Q: The target is the T9SS type A sorting domain-containing protein from Coprobacter, possibly just one domain of it.

Target sequence: MRIFSRDHRIVVIAENPVRLDIYNVDGKLVHSGQNIFGRNEVSVPTGNYVVKVTGENGKNFSLKITVS

Starting antibody Fv, numbered sequentially along each chain: VH: EVQLVESGAEVKKPGASVKVSCKASGYTFTKYDIHWVRQAPGQRLEWMGWIDPKSGEAKYSQKFQDRVTITRDTSASTAYMELSSLRSEDTAIYYCARDFSEDDDDEEPTYWGEFGYWGQGTLVTVSS VL: QSALTQPASVSGSPGQSITISCTGTSSDVGRLLFLSWFQQHPGKAPKLMLYDESERPSGVSSRFSGSKSGNTASLTISGLQAEDEADYYCSSFLSMNNFVFGGGTKLTVL

Structure prediction before any mutation:
């Protein structure tokens, strides 16, 4: 799986289906998707975000992404 | 092995400033954010802020934003927290902490905001 | 300030199980996002025992388990041992400028 920012977007490339939750600097959920697979792009304003990924086997992680 | 080694204890007078260092080793310093957390004697842990060591961007809790500055020196793999206008209630142990990761491998996922590795703590005593 | 509420103390005998609660009482704190549990022995730094509600870091005993229901998270320690005597804190993400810790629970093993 790869997660990065490009051109005011958060890009998620998932090789297996995942749940994706994106929180803004205020801790508000600004995007949520289930069964995310392949290349997905989320347009968001410039700023910091926390991206939480939940896998099918309960494997979770979260990372800070800076969108510019 | 991830290690965070903090500077030694400090004794300060009210109105002074203190700068605590946190030297990181055992990983790529710029890959993970550093958080600062303090604990007054017999009190709960209190989050102060974080720094992104790659960009140098820092964010602070509302309580400390007027008095705290968090910085880093990437060539020294070291983060710093400076607290100004010290008061007696600022007497506390100051910790640096890094985001958790299961392995030290750069390919492992990060768990941002999950404080997995801690410095040993720096006692700052503010007395008149 | 937003608060995570924990009992001040809990006690148990060796071999027993105990549960420590962590309750967020406001809409922001009650979300319990990225909930973590820390063990702290006197004079030592906190140690991460559980992350994301119930996940254990490598090296943490399976005697430590976590769950969440509504606005309350629970840390359960089974098979109590003398070395489990410590302070325990929960923490939660509120925003990128605000993480909160519970008031702490002193566990005594009798």
């Amino acid at each position: 799986m790869r997660i990065f920012s490009r051109d005011h977007r958060i890009v998620v490339i998932a090789e297996n289906p995942v749940r994706l939750d994106i929180y803004n600097v205020d801790g508000k959920l600004v995007h949520s998707g289930q069964n995310i697979f392949g290349r997905n792009e989320v347009s968001v304003p410039t700023g910091n975000y926390v991206v939480k990924v939940t896998g099918e086997n309960g494997k979770n992680f979260s990372l800070k992404i800076t969108v510019s | 092995e991830v290690q965070l080694v903090e500077s030694g204890a400090e004794v300060k007078k009210p109105g002074a400033s203190v700068k605590v260092s946190c030297k990181a080793s055992g990983y790529t310093f710029t890959k993970y954010d550093i958080h600062w957390v303090r604990q007054a004697p017999g009190q709960r842990l209190e989050w102060m802020g974080w720094i992104d060591p790659k960009s140098g961007e820092a964010k602070y809790s509302q309580k400390f934003q007027d008095r705290v500055t968090i910085t880093r020196d990437t060539s020294a793999s070291t983060a710093y927290m400076e607290l100004s206008s010290l008061r007696s209630e600022d007497t506390a142990i100051y910790y640096c902490a890094r985001d958790f990761s299961e392995d030290d491998d750069d390919e492992e996922p990060t768990y941002w905001g999950e404080f997995g590795y801690w410095g040993q703590g720096t006692l700052v005593t503010v007395s008149s | 300030q937003s608060a995570l509420t924990q009992p001040a103390s809990v006690s148990g005998s060796p071999g027993q199980s105990i549960t420590i609660s962590c309750t967020g009482t406001s809409s922001d704190v009650g979300r319990l996002l990225f909930l973590s549990w820390f063990q702290q022995h006197p004079g030592k730094a906190p140690k991460l025992m559980l992350y994301d509600e119930s996940e254990r870091p490598s090296g943490v005993s399976s005697r430590f388990s976590g769950s969440k229901s509504g606005n309350t998270a629970s840390l359960t320690i089974s098979g109590l041992q003398a070395e489990d005597e410590a302070d325990y804190y929960c923490s939660s993400f509120l925003s990128m400028n605000n993480f909160v810790f519970g008031g702490g629970t002193k566990l005594t093993v009798l």

A: All structures and outcomes here are computed predictions about the binding interface, not measurements.

Q: The first round is light-chain M96F. This CDR-L3 methionine lies against target V25, N48, Y49, V50 and K64, with a backbone hydrogen bond to V25. Should I worry about binding?

A: Yes, it is predicted to worsen sharply. Phenylalanine keeps those contacts, but heavy-chain W112 loses a hydrogen bond to target S62, and light-chain F34 leaves target Y23 and K52. A rigid ring probably crowds a space that flexible methionine fits.

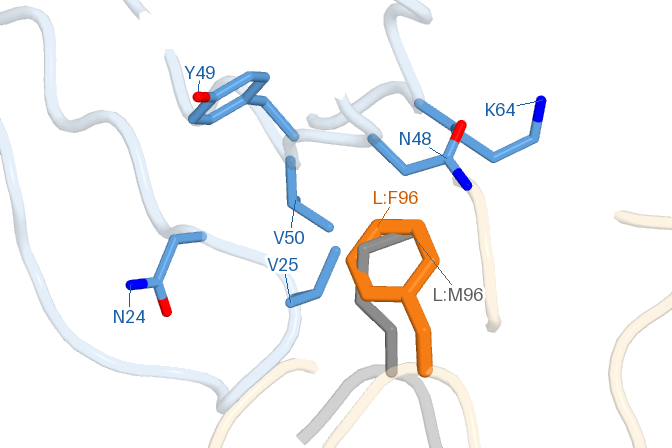
Light-chain M96F near target V25, N48, Y49, V50 and K64, with the old side chain gray, the new one orange and target residues blue. These views use one predicted model apiece and draw its polar contacts as dashes; the description keeps to bonds found in a majority of the models.

Q: Heavy-chain E57, in CDR-H2, hydrogen-bonds to target N48. Does E57F strengthen or weaken binding?

A: It is predicted to weaken it. Phenylalanine only grazes N48, and its ring cannot replace the hydrogen bond, which likely explains the loss.

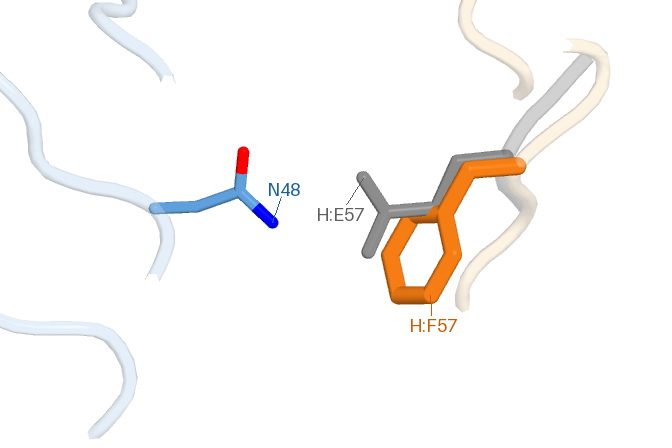
Heavy-chain E57F beside target N48.

Q: What's the verdict on light-chain L94G, where a CDR-L3 leucine just brushes target D26 and G27?

A: Indifferent: no real change is predicted. Glycine makes the same faint contact, suggesting the leucine side chain adds little.

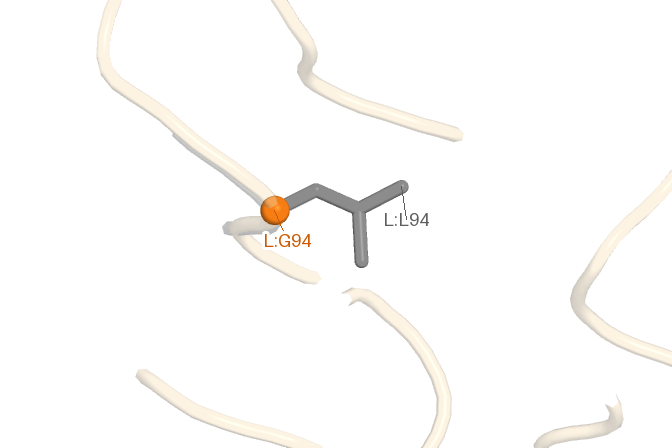
Light-chain L94G, with no target residue close enough to draw.

Q: Next door, light-chain F93 rests on target G27 and V50. Could F93Y damage binding?

A: Yes, weaker binding is expected. Tyrosine loses G27 and hardly reaches V50. The added hydroxyl may keep the ring from settling on this nonpolar patch.

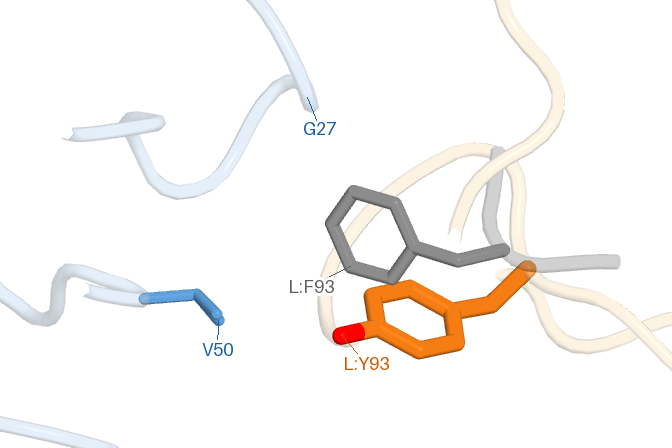
Light-chain F93Y with target G27 and V50.

Q: In CDR-L1, light-chain F34 covers target Y23, V50, K52 and S62. Which way does F34E move binding?

A: Toward weaker, the prediction says. Glutamate keeps only S62. Heavy-chain P109 gains target L63, but light-chain D52 loses its salt bridge to target K52 and hydrogen bond to target N60, and heavy-chain W112 loses a bond to S62. Despite the nearby lysine, a charge seems a poor substitute for a broad ring.

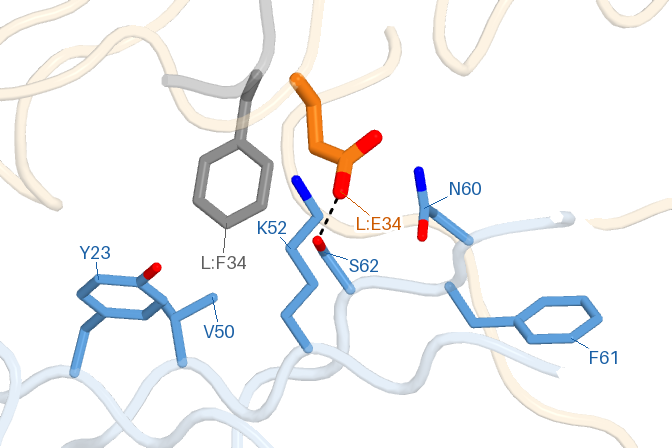
Light-chain F34E among target Y23, V50, K52 and S62.

Q: Back to light-chain L94, at the fringe of target D26 and G27. What's the verdict on L94V?

A: Favorable: binding is predicted to strengthen, and this becomes the working design. Valine touches those residues just as lightly, so contacts don't explain the gain. Its branching near the backbone might steady the loop.

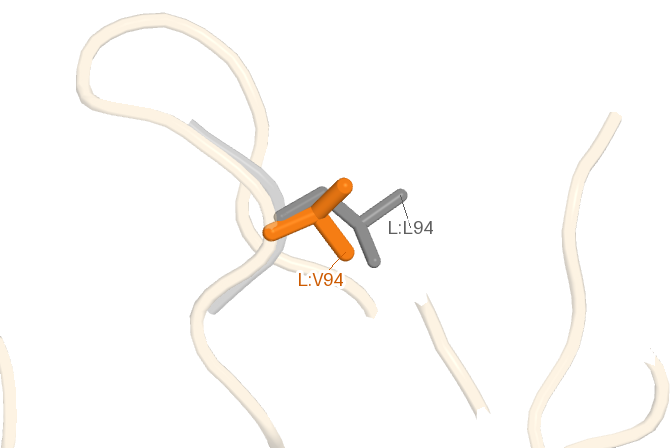
Light-chain L94V, with no target residue within drawing range.

Q: Heavy-chain E108, in CDR-H3, has no lasting contact with the target. Is E108Y cause for concern?

A: No, it should enhance binding, and it joins the working design. Tyrosine makes no consistent contact in this model either, so the reason is unclear.

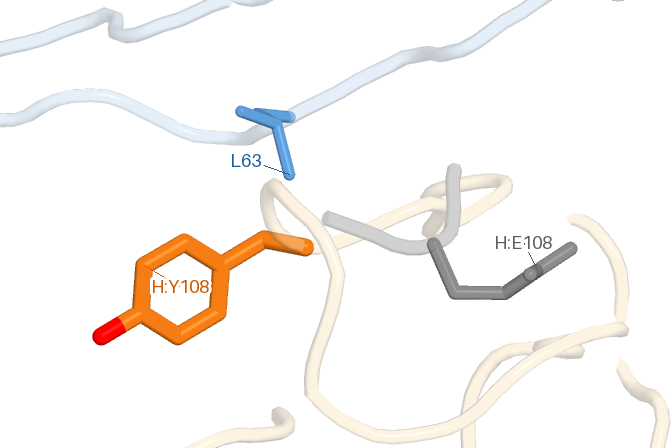
Heavy-chain E108Y near target L63, with the old binder laid onto the new pose.

Q: Its neighbor, heavy-chain E107, also lacks a steady contact. Is E107I stronger or weaker?

A: Neither; predicted binding stays about the same, so the replacement is left out. Isoleucine finds no stable partner, and simply removing a charge from this loop doesn't appear to be enough.

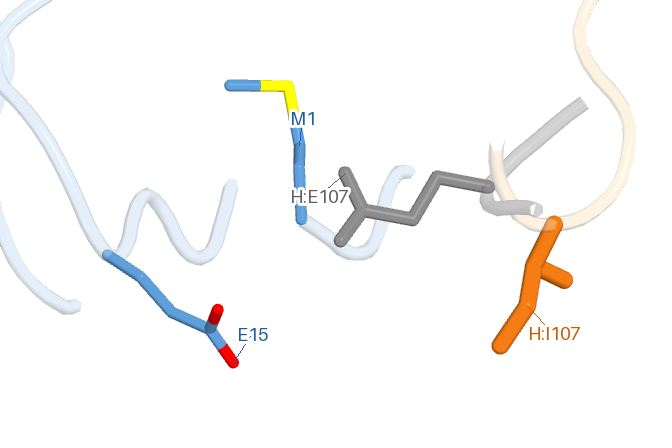
Heavy-chain E107I with target M1 and E15.

Q: How does light-chain F34V fare, replacing the ring that spans target Y23, V50, K52 and S62?

A: Very unfavorably: predicted binding is much weaker. Valine merely skims S62. Light-chain D52 now leans on target N60, and light-chain E53 pairs with target K52, but light-chain K68 brings a like charge close to that lysine. Heavy-chain T110 and Y111 lose hydrogen bonds to target S62 and N60, and heavy-chain D52 stops packing on target K64. With glutamate also losing, the ring's breadth seems to matter, beyond being nonpolar.

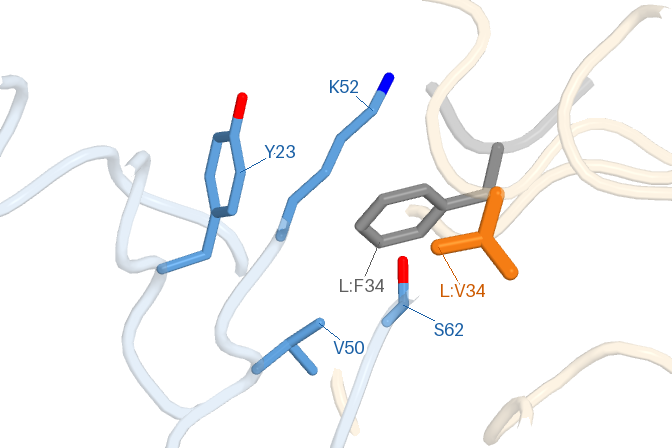
Light-chain F34V facing target Y23, V50, K52 and S62.

Q: Heavy-chain Y111, in CDR-H3, lies on target N60 and F61 and hydrogen-bonds to the N60 backbone. Might Y111V wreck binding?

A: No, it is predicted to leave binding about where it was. Valine only grazes target N60, F61 and S62, but heavy-chain Y108 now meets F61, perhaps compensating. The working design keeps Y111.

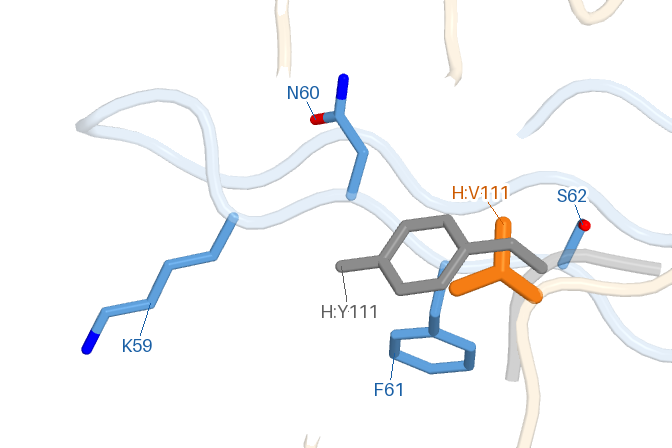
Heavy-chain Y111V alongside target N60, F61 and S62.

Q: Light-chain F93Y comes up again, now alongside light-chain V94 and heavy-chain Y108. The phenylalanine still sits on target G27 and V50. Stronger or weaker?

A: Much weaker, by prediction. This time tyrosine keeps both contacts and hydrogen-bonds to the target N24 backbone. However, light-chain M96 loses V50, and heavy-chain D52 no longer packs against target K64. Both rounds suggest that accommodating the hydroxyl costs packing.

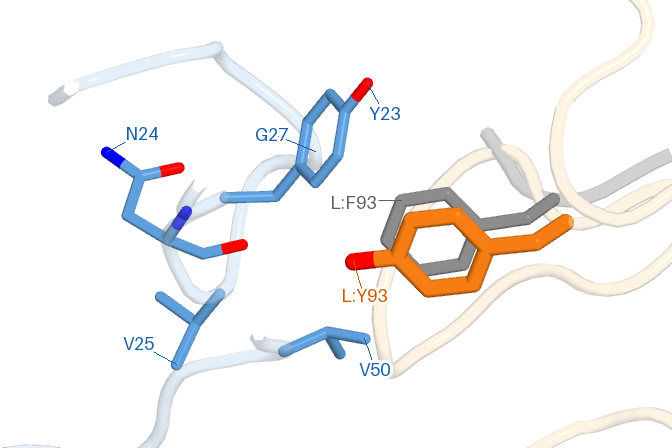
Light-chain F93Y near target N24, G27 and V50.

Q: What's the verdict on heavy-chain P109S? That CDR-H3 proline sits against target F61.

A: Favorable: stronger binding is predicted, and the working design takes it on. Serine scarcely touches F61, but heavy-chain Y108 now lies against target M1 and I3 and hydrogen-bonds to the I3 backbone. Removing proline's constraint plausibly lets the tyrosine settle there.

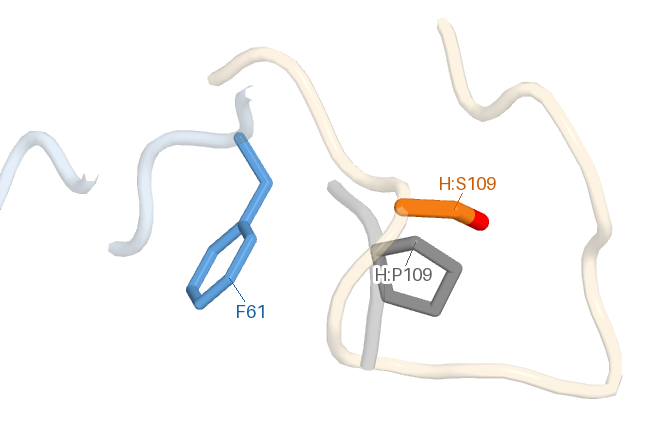
Heavy-chain P109S beside target F61.

Q: With heavy-chain S109 only brushing target F61, should S109G worry me?

A: Yes, binding is predicted to worsen. Glycine has the same marginal contact, so the contacts offer no explanation. The loop may want more freedom than proline allows but less than glycine gives.

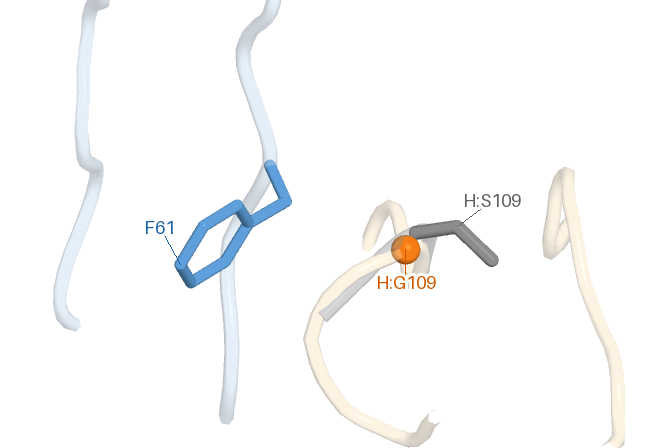
Heavy-chain S109G beside target F61.

Q: Light-chain M96 still contacts target V25, N48, Y49, V50 and K64. Does M96Y strengthen or weaken binding?

A: It weakens predicted binding. Tyrosine keeps those contacts and adds a hydrogen bond to the Y49 backbone, while light-chain F34 gains target S62. Yet heavy-chain E57 loses its bond to N48, heavy-chain W112 leaves target L63, and light-chain F93 leaves target Y23. As with phenylalanine, the ring appears to unsettle the surrounding fit.

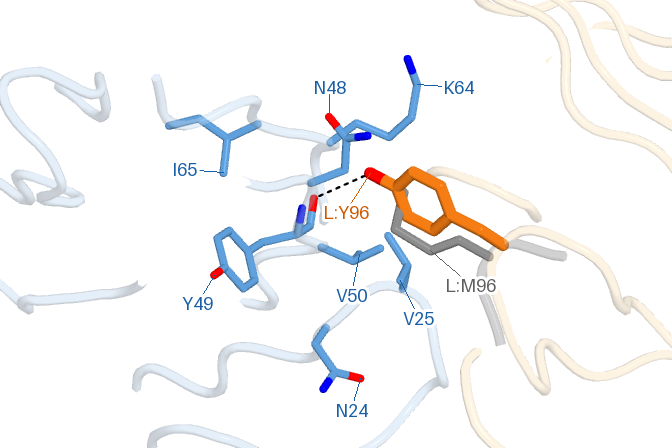
Light-chain M96Y among target V25, N48, Y49, V50 and K64.

Q: Light-chain L33, in CDR-L1, leans on target Y23. What's the call on L33Y?

A: Indifferent: little changes in predicted binding, and leucine stays. Tyrosine leans on the same residue, so either side chain seems to supply enough surface.

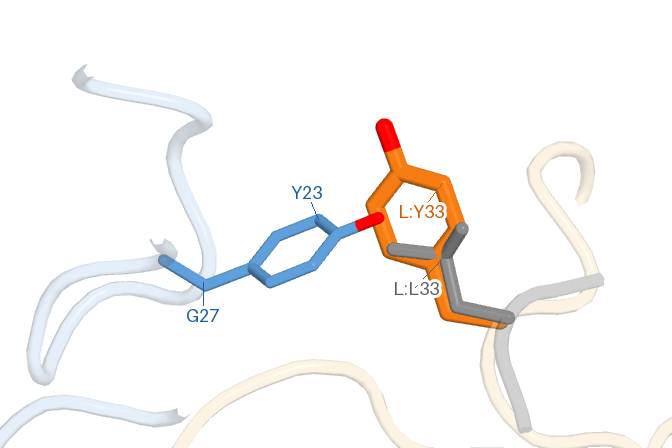
Light-chain L33Y with target Y23 and G27.

Q: Heavy-chain Y108 now touches target M1, R2, I3, F61 and L63 and hydrogen-bonds to the I3 backbone. Is going back with Y108E a risk?

A: Yes, predicted binding falls steeply. Glutamate holds no steady contact. This mostly nonpolar patch likely suits a ring with a hydrogen-bonding tip far better than a charged group.

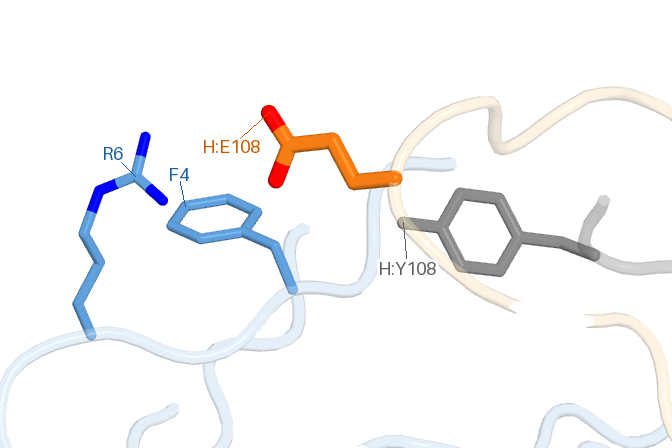
Heavy-chain Y108E with target F4 and R6, the old binder laid onto the new pose.

Q: Light-chain R31, in CDR-L1, hydrogen-bonds to the target G27 backbone. Does R31K help or hurt?

A: Neither; predicted binding is similar, and arginine stays. Lysine barely reaches G27, and light-chain F93 loses target Y23, so neither interaction appears decisive.

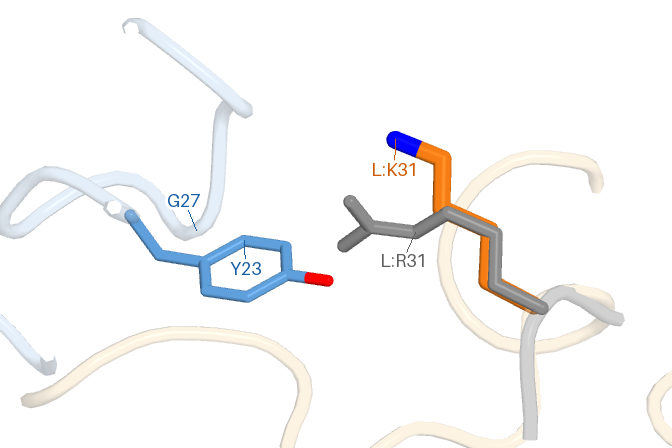
Light-chain R31K near target Y23 and G27.

Q: Heavy-chain W112, in CDR-H3, presses on target V50, L63 and K64, and its backbone hydrogen-bonds to target S62. What's the verdict on W112Y?

A: Indifferent: no real change is predicted, so tryptophan remains. Tyrosine preserves all those interactions and also packs against S62. Either ring apparently covers this surface while keeping the backbone in place.

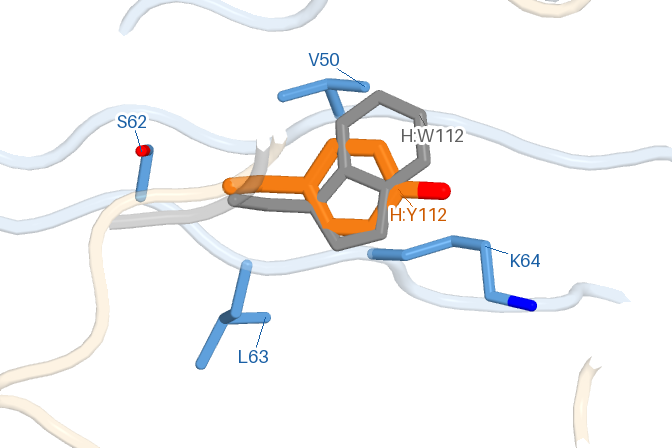
Heavy-chain W112Y against target V50, S62, L63 and K64.

Q: Which design comes out best overall?

A: The one carrying light-chain L94V with heavy-chain E108Y and P109S. It is predicted to bind far better than the start, and its interface is modelled with confidence.

Its sequence: VH: EVQLVESGAEVKKPGASVKVSCKASGYTFTKYDIHWVRQAPGQRLEWMGWIDPKSGEAKYSQKFQDRVTITRDTSASTAYMELSSLRSEDTAIYYCARDFSEDDDDEYSTYWGEFGYWGQGTLVTVSS VL: QSALTQPASVSGSPGQSITISCTGTSSDVGRLLFLSWFQQHPGKAPKLMLYDESERPSGVSSRFSGSKSGNTASLTISGLQAEDEADYYCSSFVSMNNFVFGGGTKLTVL

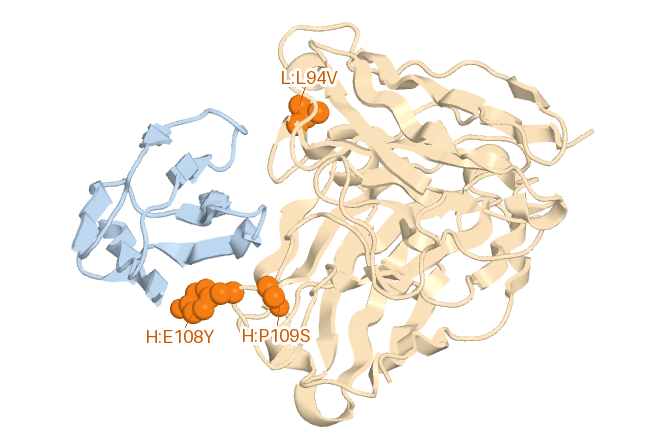
The whole final complex, target pale blue and binder pale orange, with side chains that differ from the start as orange spheres.

Q: What does this target want from a binder?

A: The predictions favor a close-fitting, largely nonpolar center around target Y23 and V50: phenylalanine at light-chain 34 and 93, flexible methionine at light-chain 96, and tryptophan or tyrosine at heavy-chain 112. Heavy-chain T110 and W112 hydrogen-bond through their backbones to target S62. Tyrosine at heavy-chain 108, with serine at 109, extends the interface to target M1, R2 and I3. Valine is favored at light-chain 94, for unclear reasons.

Around that center, heavy-chain E57 supplies a hydrogen bond to target N48 that seems worth keeping. Heavy-chain D33 and D52 pair with target K64, heavy-chain W50 packs against it, and light-chain D52 pairs with target K52, though no round replaces these four. Light-chain 31 and 33 and heavy-chain 107 and 111 each tolerate the replacement tried.

The predictions argue against aromatic rings at light-chain 96 or heavy-chain 57, small or charged residues at light-chain 34, tyrosine at light-chain 93, glutamate at heavy-chain 108, and glycine or proline at heavy-chain 109. They also suggest that an extra hydrogen bond is a poor trade when it disturbs the packing around it.